The target is a helix-turn-helix transcriptional regulator from Mammaliicoccus. Its site is mainly one helix and the loop that follows, where a hydrophobic strip runs between charged side chains.

Target sequence: MYKLKRKKFLVKLVEIDLNGNSFSKLVPINRSYLSNILTGKAKPSELMVLKFAKVLKCDVNEIFEVFDESGE

We start from this 85-residue minibinder: HEPLYEFEFPLRAKPSARRRVIRLFALVFGVAEPEPNDEFIGRVEMTEKEAERLTKEFGEAIAELEARQGRDFGVEMEAKGRLVN

The predicted pose of the binder on its target:
């Protein structure tokens, strides 16, 4: 499972001159779904995580942390 | 019972960094990014605890961005709150 590193993600968006709207168009991803990922209400699939990393041109580990599904 | 305040955040930065600083503020606080060249005053309703938390998060994000780019953005921000209810 993947959890977004919110601070790292937001800093990265600013670094490459994107905002939430422009980023969502590039993935592409629904704005509501993006919002849910940012707040932790949704956990993205591995495919979605790879799309984020592609748009941001960075390693997955820079913007996502991996956690164990059984690590309650 | 956490009272809601309407906070104003007058935000200043060096001209070369102003756009990045305003964008980061808007992303952290979850507000719309203003048009270019406007003096930015963020206006948000929140509790005092929430304002303190988001201000700290913003300061940390600014510091990280400054470190990554090797630049001082000269950020100055005040918080001015008025009780809403």
């Amino acid at each position: 499972m993947y959890k977004l590193k919110r601070k790292k993600f937001l800093v990265k968006l600013v670094e490459i001159d994107l905002n939430g709207n422009s980023f969502s168009k590039l993935v592409p991803i629904n704005r509501s779904y993006l919002s849910n990922i940012l707040t932790g209400k949704a956990k993205p699939s591995e495919l979605m995580v790879l799309k984020f990393a592609k748009v941001l041109k960075c390693d997955v580990n820079e913007i996502f942390e991996v956690f164990d599904e059984s690590g309650e | 019972h956490e009272p809601l305040y309407e906070f104003e955040f007058p935000l200043r930065a060096k001209p070369s960094a102003r756009r990045r600083v305003i964008r980061l503020f808007a992303l952290v606080f979850g507000v719309a990014e203003p048009e270019p060249n406007d003096e930015f005053i963020g206006r948000v309703e929140m509790t005092e605890k929430e304002a303190e938390r988001l201000t700290k998060e913003f300061g940390e994000a600014i510091a990280e961005l400054e470190a990554r780019q090797g630049r001082d953005f000269g950020v100055e921000m005040e918080a001015k709150g008025r009780l809403v209810n």

Every structure and every change in binding here is computed by prediction, not measured.

The target's strip consists of L10, V11, L13 and V14, with basic R6, K7 and K8 at one end and acidic E15 and D17 at the other. The binder's first helix lays L24 and L27 on the strip, while its R19 and R23 pair with target D17. Its second helix adds L65 to the strip, meets the basic end with E57 and E64, and pairs R68 with target E15. All mutations are in the binder.

Does R23->N + G30->D + A61->V cost us anything in binding? No, it gains predicted binding. Binder residue 23 gives up target V14 and D17 to rest against N19, and the new loop aspartate hydrogen-bonds to target S35. In the second helix, alanine only grazed the target, whereas valine reaches its K7, L10 and V11, plausibly filling a gap. This variant cannot divide the credit, and all three mutations go forward.

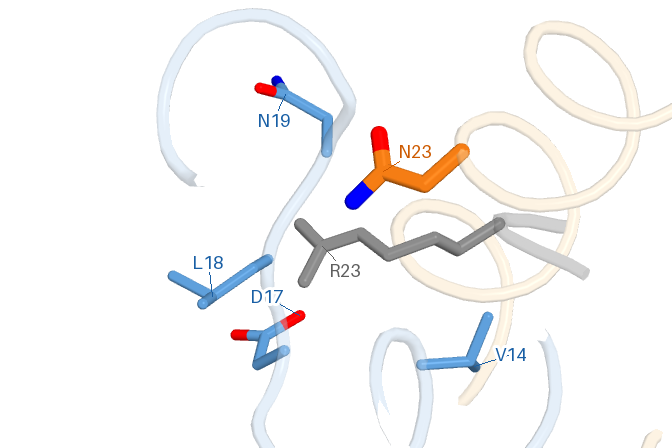
R23->N beside target V14, D17, L18 and N19, with the old side chain gray, the new one orange and target residues blue. Each close-up shows one of several predicted models, with close polar atoms joined by dashes; the text follows the consensus of the predictions, so the two can differ.

Is N23->Q + L65->K + R68->M bad news for binding? Yes, predicted binding suffers badly, and the binder has no reliable placement. In the best design so far, L65 covers target V11, V14 and E15, and binder R68 forms a salt bridge with that glutamate. Putting a charge on the valines while removing the bridge is a likely cause, though the longer amide at 23 may contribute.

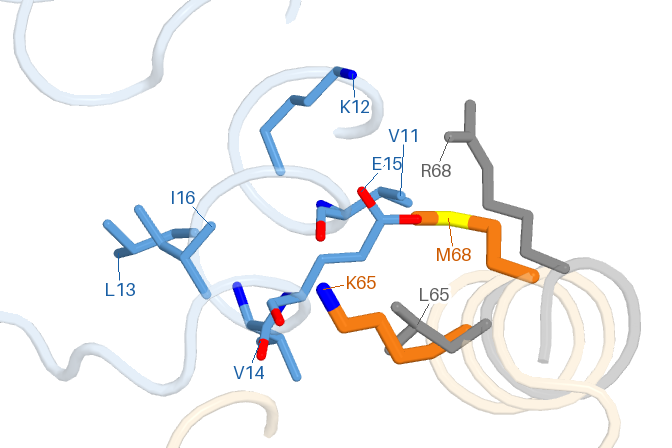
L65->K + R68->M, overlaid on the earlier design's pose, with target V11 through I16.

Can you tell me whether R20->I + D30->H + V61->Q loses or gains affinity? It loses a great deal of predicted affinity. The new pose is uncertain, so we reason from the old contacts. Glutamine brings a polar group to where valine nestled against target L10 and V11. The other mutations replace an arginine lying on target V14 and the aspartate bonded to target S35, and any of the three could matter.

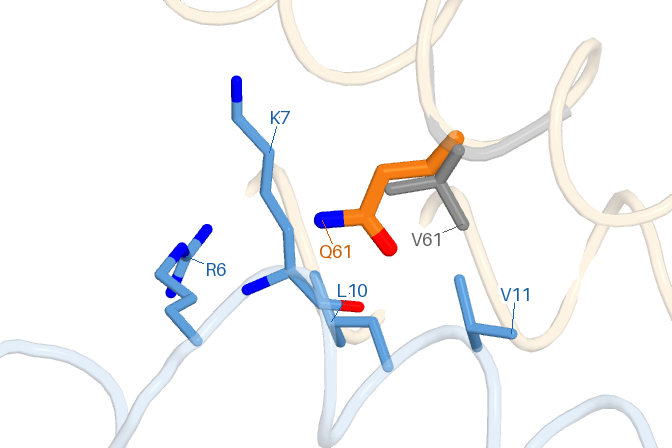
V61->Q, overlaid on the earlier design's pose, with target R6, K7, L10 and V11.

Do we pay for E57->P + E64->D + Q69->L? Yes, much of the modelled binding is lost, and no dependable complex emerges. Proline cannot keep the salt bridge to target R6 and, lacking a backbone amide hydrogen, may distort the binder's second helix. Aspartate has less reach than the glutamate that lay against target V11, while binder Q69 had only a glancing contact to lose.

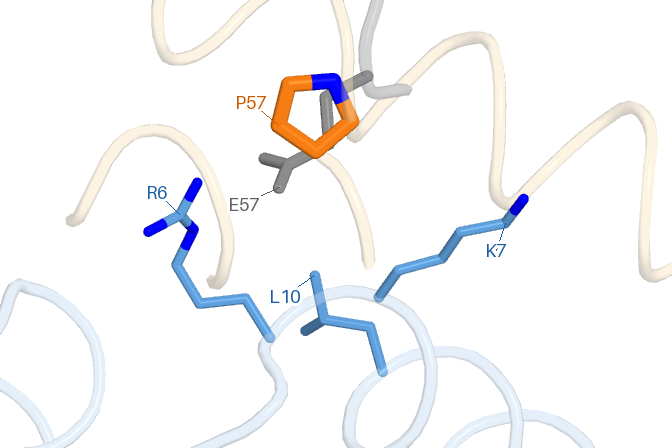
E57->P with target R6, K7 and L10.

Frankly, does L54->I + E57->Q + R68->H spell trouble? Yes, predicted binding falls sharply, leaving the pose in doubt. Binder L54 hardly meets the target, but E57 and R68 pair with target R6 and E15 at opposite ends of the strip. Neutral glutamine and a shorter, mostly uncharged histidine would probably weaken both attachments.

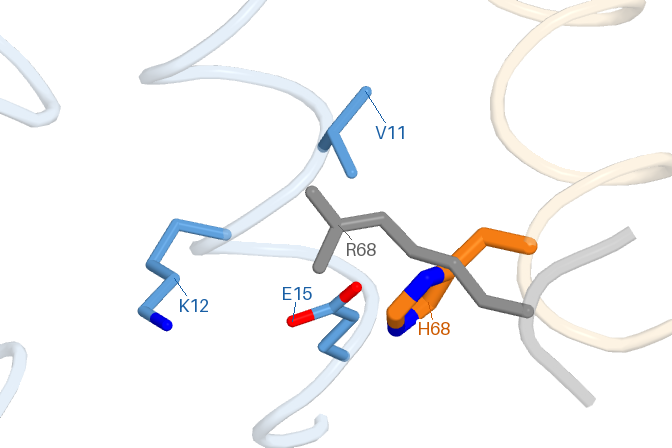
R68->H with target V11, K12 and E15.

Would you say E60->W + V61->L + R68->K raises or lowers affinity? It lowers predicted affinity greatly, with no trustworthy pose to inspect. Tryptophan removes a salt bridge to target K7, and leucine may be too bulky for valine's place against target K7, L10 and V11. Lysine keeps the charge facing target E15 but shortens the reach.

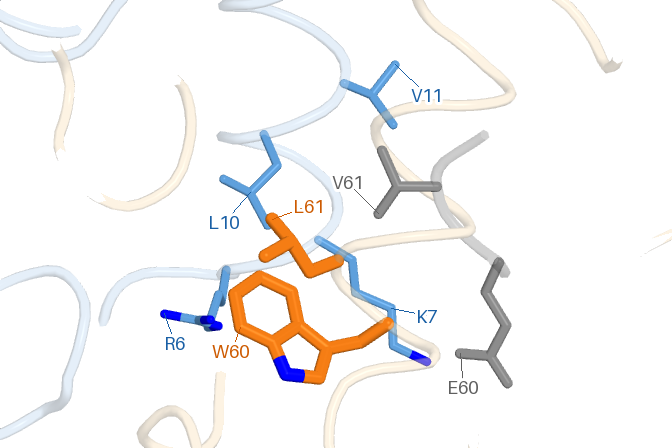
E60->W + V61->L, overlaid on the earlier design's pose, with target R6, K7, L10 and V11.

Does Q69->L alone cost us any binding? No, predicted binding improves, and we keep the mutation. Both side chains merely brush target E15, so direct contact does not explain the gain. Over on the first helix, binder R20 now hydrogen-bonds to the backbone of target V14 and E15 and leans on D17, which suggests a small change in seating. Notice that this same mutation could not rescue E57->P + E64->D.

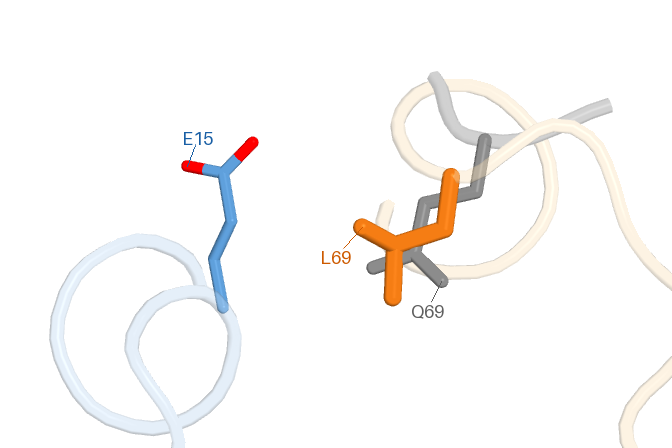
Q69->L with target E15.

Is R20->T + V61->A + E64->I bad news? Yes, expected binding drops steeply, and the binder's position becomes uncertain. Threonine is probably too short to reproduce arginine's hydrogen bonds to the target backbone. Alanine trims the packing against target K7, L10 and V11, and isoleucine removes a negative charge near the target's basic end.

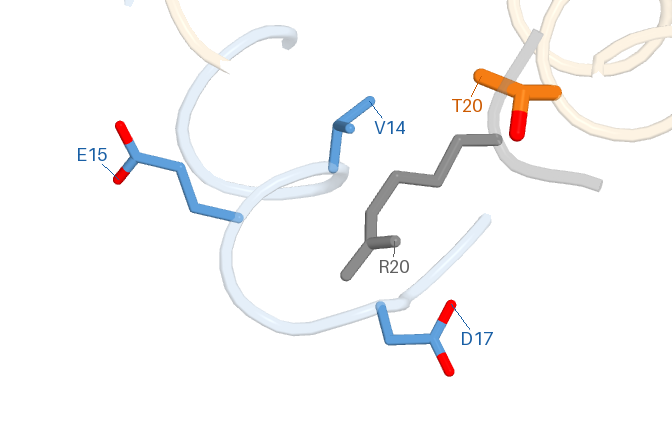
R20->T with target V14, E15 and D17.

Which way does affinity move with N23->Q + V31->A + R53->E? It is predicted to fall a long way. Glutamine still meets target N19, alanine loses only a faint touch on target R31, and binder residue 53 has no lasting contact in either form. Binder R20, however, loses its hydrogen bonds to the backbone of target V14 and E15. Perhaps the longer residue at 23 shifts the first helix, but the contacts do not single out a cause.

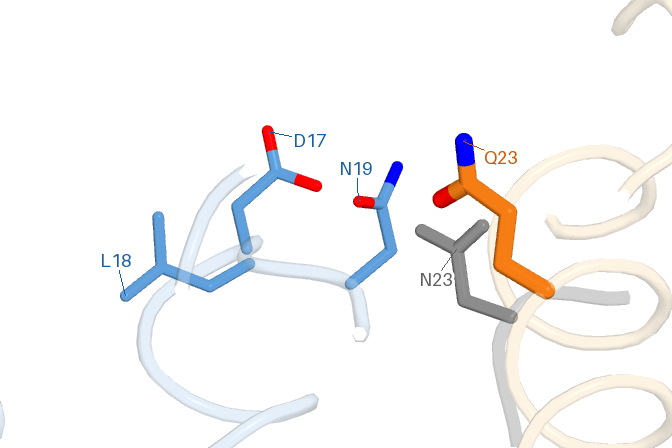
N23->Q with target D17, L18 and N19.

Does R20->K + V44->A + E48->R cost us anything? No, it gains predicted binding, and all three mutations join the best design so far. Lysine stays against target V14 and D17, keeps the hydrogen bond to the E15 backbone, and trades the one to V14 for a salt bridge with D17.

Other partners shift too. Binder N23 bonds to the backbone of target L18, binder D30 takes over from E33 in pairing with target R31, and binder R19 rests on target D17 without its former bridge. Binder residues 44 and 48 make no steady target contact, so lysine is the likeliest contributor, though it is not tested alone.

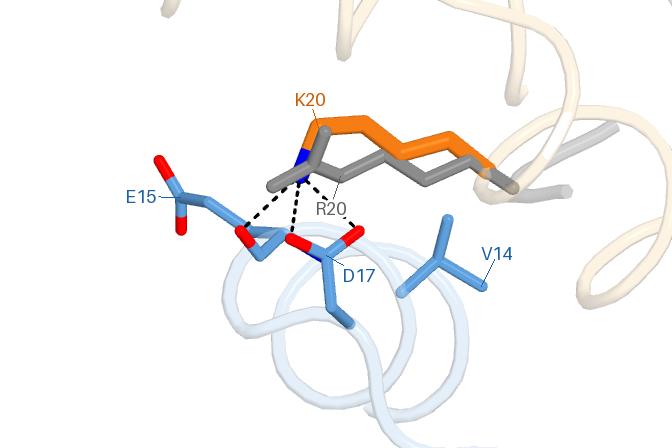
R20->K with target V14, E15 and D17.

Should V28->A + N37->K + D38->E worry us? No, the news is neutral: predicted binding is about the same, and the mutations are not kept. Binder residue 28 hydrogen-bonds to target R6 through its backbone, which alanine can do as well as valine. The two loop positions stay off the interface. Binder D30 loses its bridge to target R31 and binder L27 picks up target L38, with little net effect.

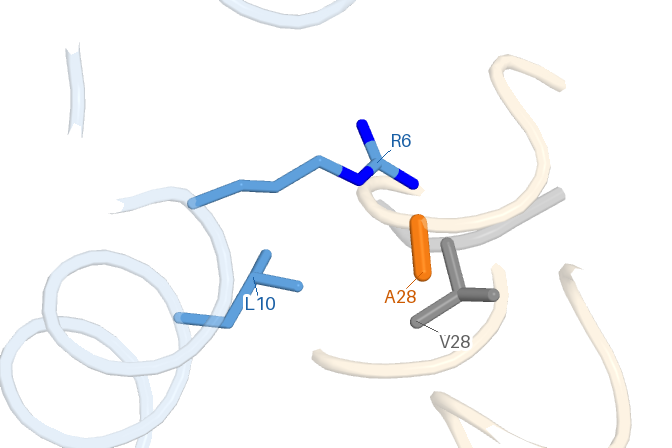
V28->A with target R6 and L10.

Can you tell me whether V61->A by itself loses or gains affinity? It loses predicted affinity. Alanine no longer reaches target L10 and only skims K7 and V11, while binder E57 also slips off target K7. Because this reverses a single mutation from the first variant, we can now credit valine, most likely for filling the space over the strip.

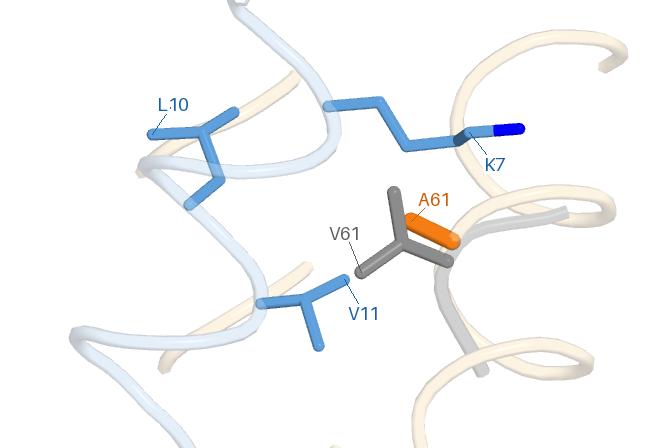
V61->A with target K7, L10 and V11.

Is there a price for V28->A + D38->E + G59->F? No, modelled binding holds about level, and the best design so far stays as it is. The backbone hydrogen bond to target R6 survives again. Binder residues 38 and 59 make no lasting target contact, so even a large aromatic ring adds nothing evident there.

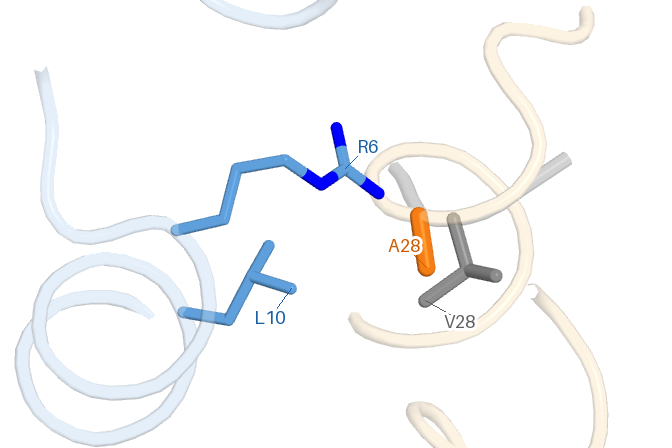
V28->A with target R6 and L10.

Plainly put, is K20->R + N23->L + E45->V bad for binding? Yes, predicted binding suffers heavily. Arginine keeps the bridge to target D17 but lacks the hydrogen bond to the E15 backbone. Leucine lies against target V14 and N19, yet its side chain cannot hydrogen-bond to the L18 backbone. Since arginine served in earlier best designs and binder residue 45 is off the interface, suspicion falls mainly on leucine.

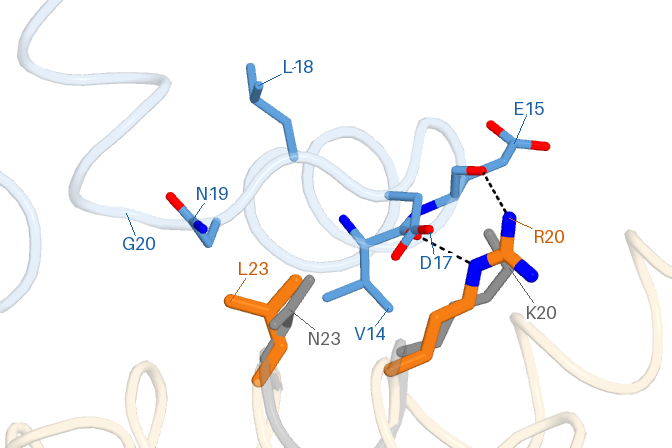
K20->R + N23->L with target V14, E15 and D17 through G20.

Does L65->I gain or lose affinity against the best design so far? It loses affinity in the prediction. Isoleucine still covers target V11 and V14 but misses E15, and binder N23 loses its hydrogen bond to target L18. The two side chains have the same size, so shape seems to matter: isoleucine branches closer to the backbone.

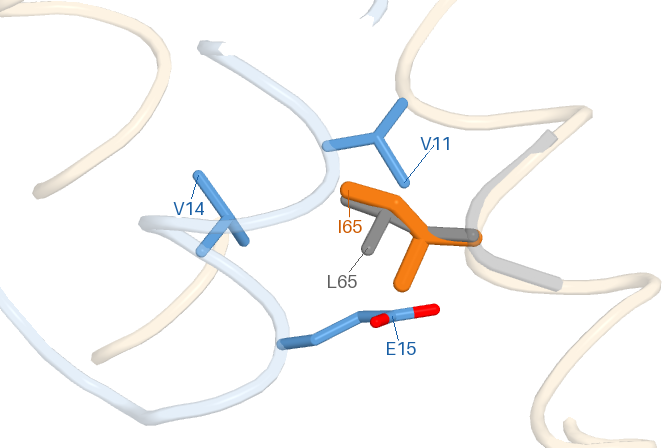
L65->I with target V11, V14 and E15.

Does A51->F + G59->K + L69->Q cost us binding? Yes, predicted binding is weaker. None of the three new side chains holds a target contact, and binder E33 loses a hydrogen bond to target N19. The result fits the earlier benefit of leucine at 69, although the other two mutations may share the blame.

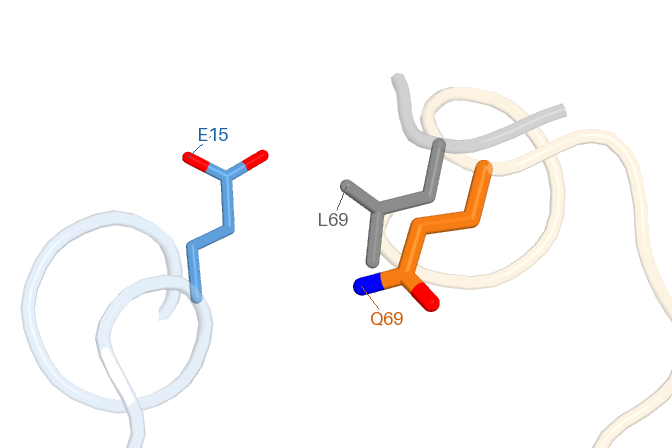
L69->Q with target E15.

The best design overall carries R20->K + R23->N + G30->D + V44->A + E48->R + A61->V + Q69->L. It is predicted to bind far better than the start, with a confidently modelled interface.

Final sequence: HEPLYEFEFPLRAKPSARRKVINLFALVFDVAEPEPNDEFIGRAEMTRKEAERLTKEFGEVIAELEARLGRDFGVEMEAKGRLVN

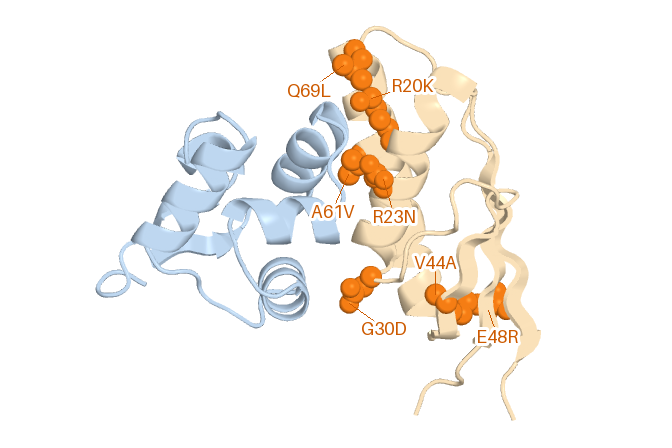
The whole final complex, with the target pale blue, the binder pale orange and side chains that differ from the start as orange spheres.

So what does this target want from a binder? The predictions favor closely fitted aliphatic side chains over its hydrophobic strip, supplied by binder L24, L27, V61 and L65. Single mutations support valine over alanine at 61, leucine over isoleucine at 65 and, at the edge, leucine over glutamine at 69.

Around that core, they favor complementary charges: binder E57, E60 and E64 facing target R6, K7 and K8, and binder K20 and R68 facing target D17 and E15. A short amide at binder position 23 suits the target loop at L18 and N19, and binder D30 reaches target R31 and S35. These polar preferences are less certain, because they come from combined mutations.

The predictions argue against polar or charged groups at binder positions 61 and 65, proline in the second helix, glutamine or leucine at 23, and removal of the flanking salt bridges. They leave more freedom at 28, where the backbone makes the contact, and at 37, 38 and 59, which lie outside the interface.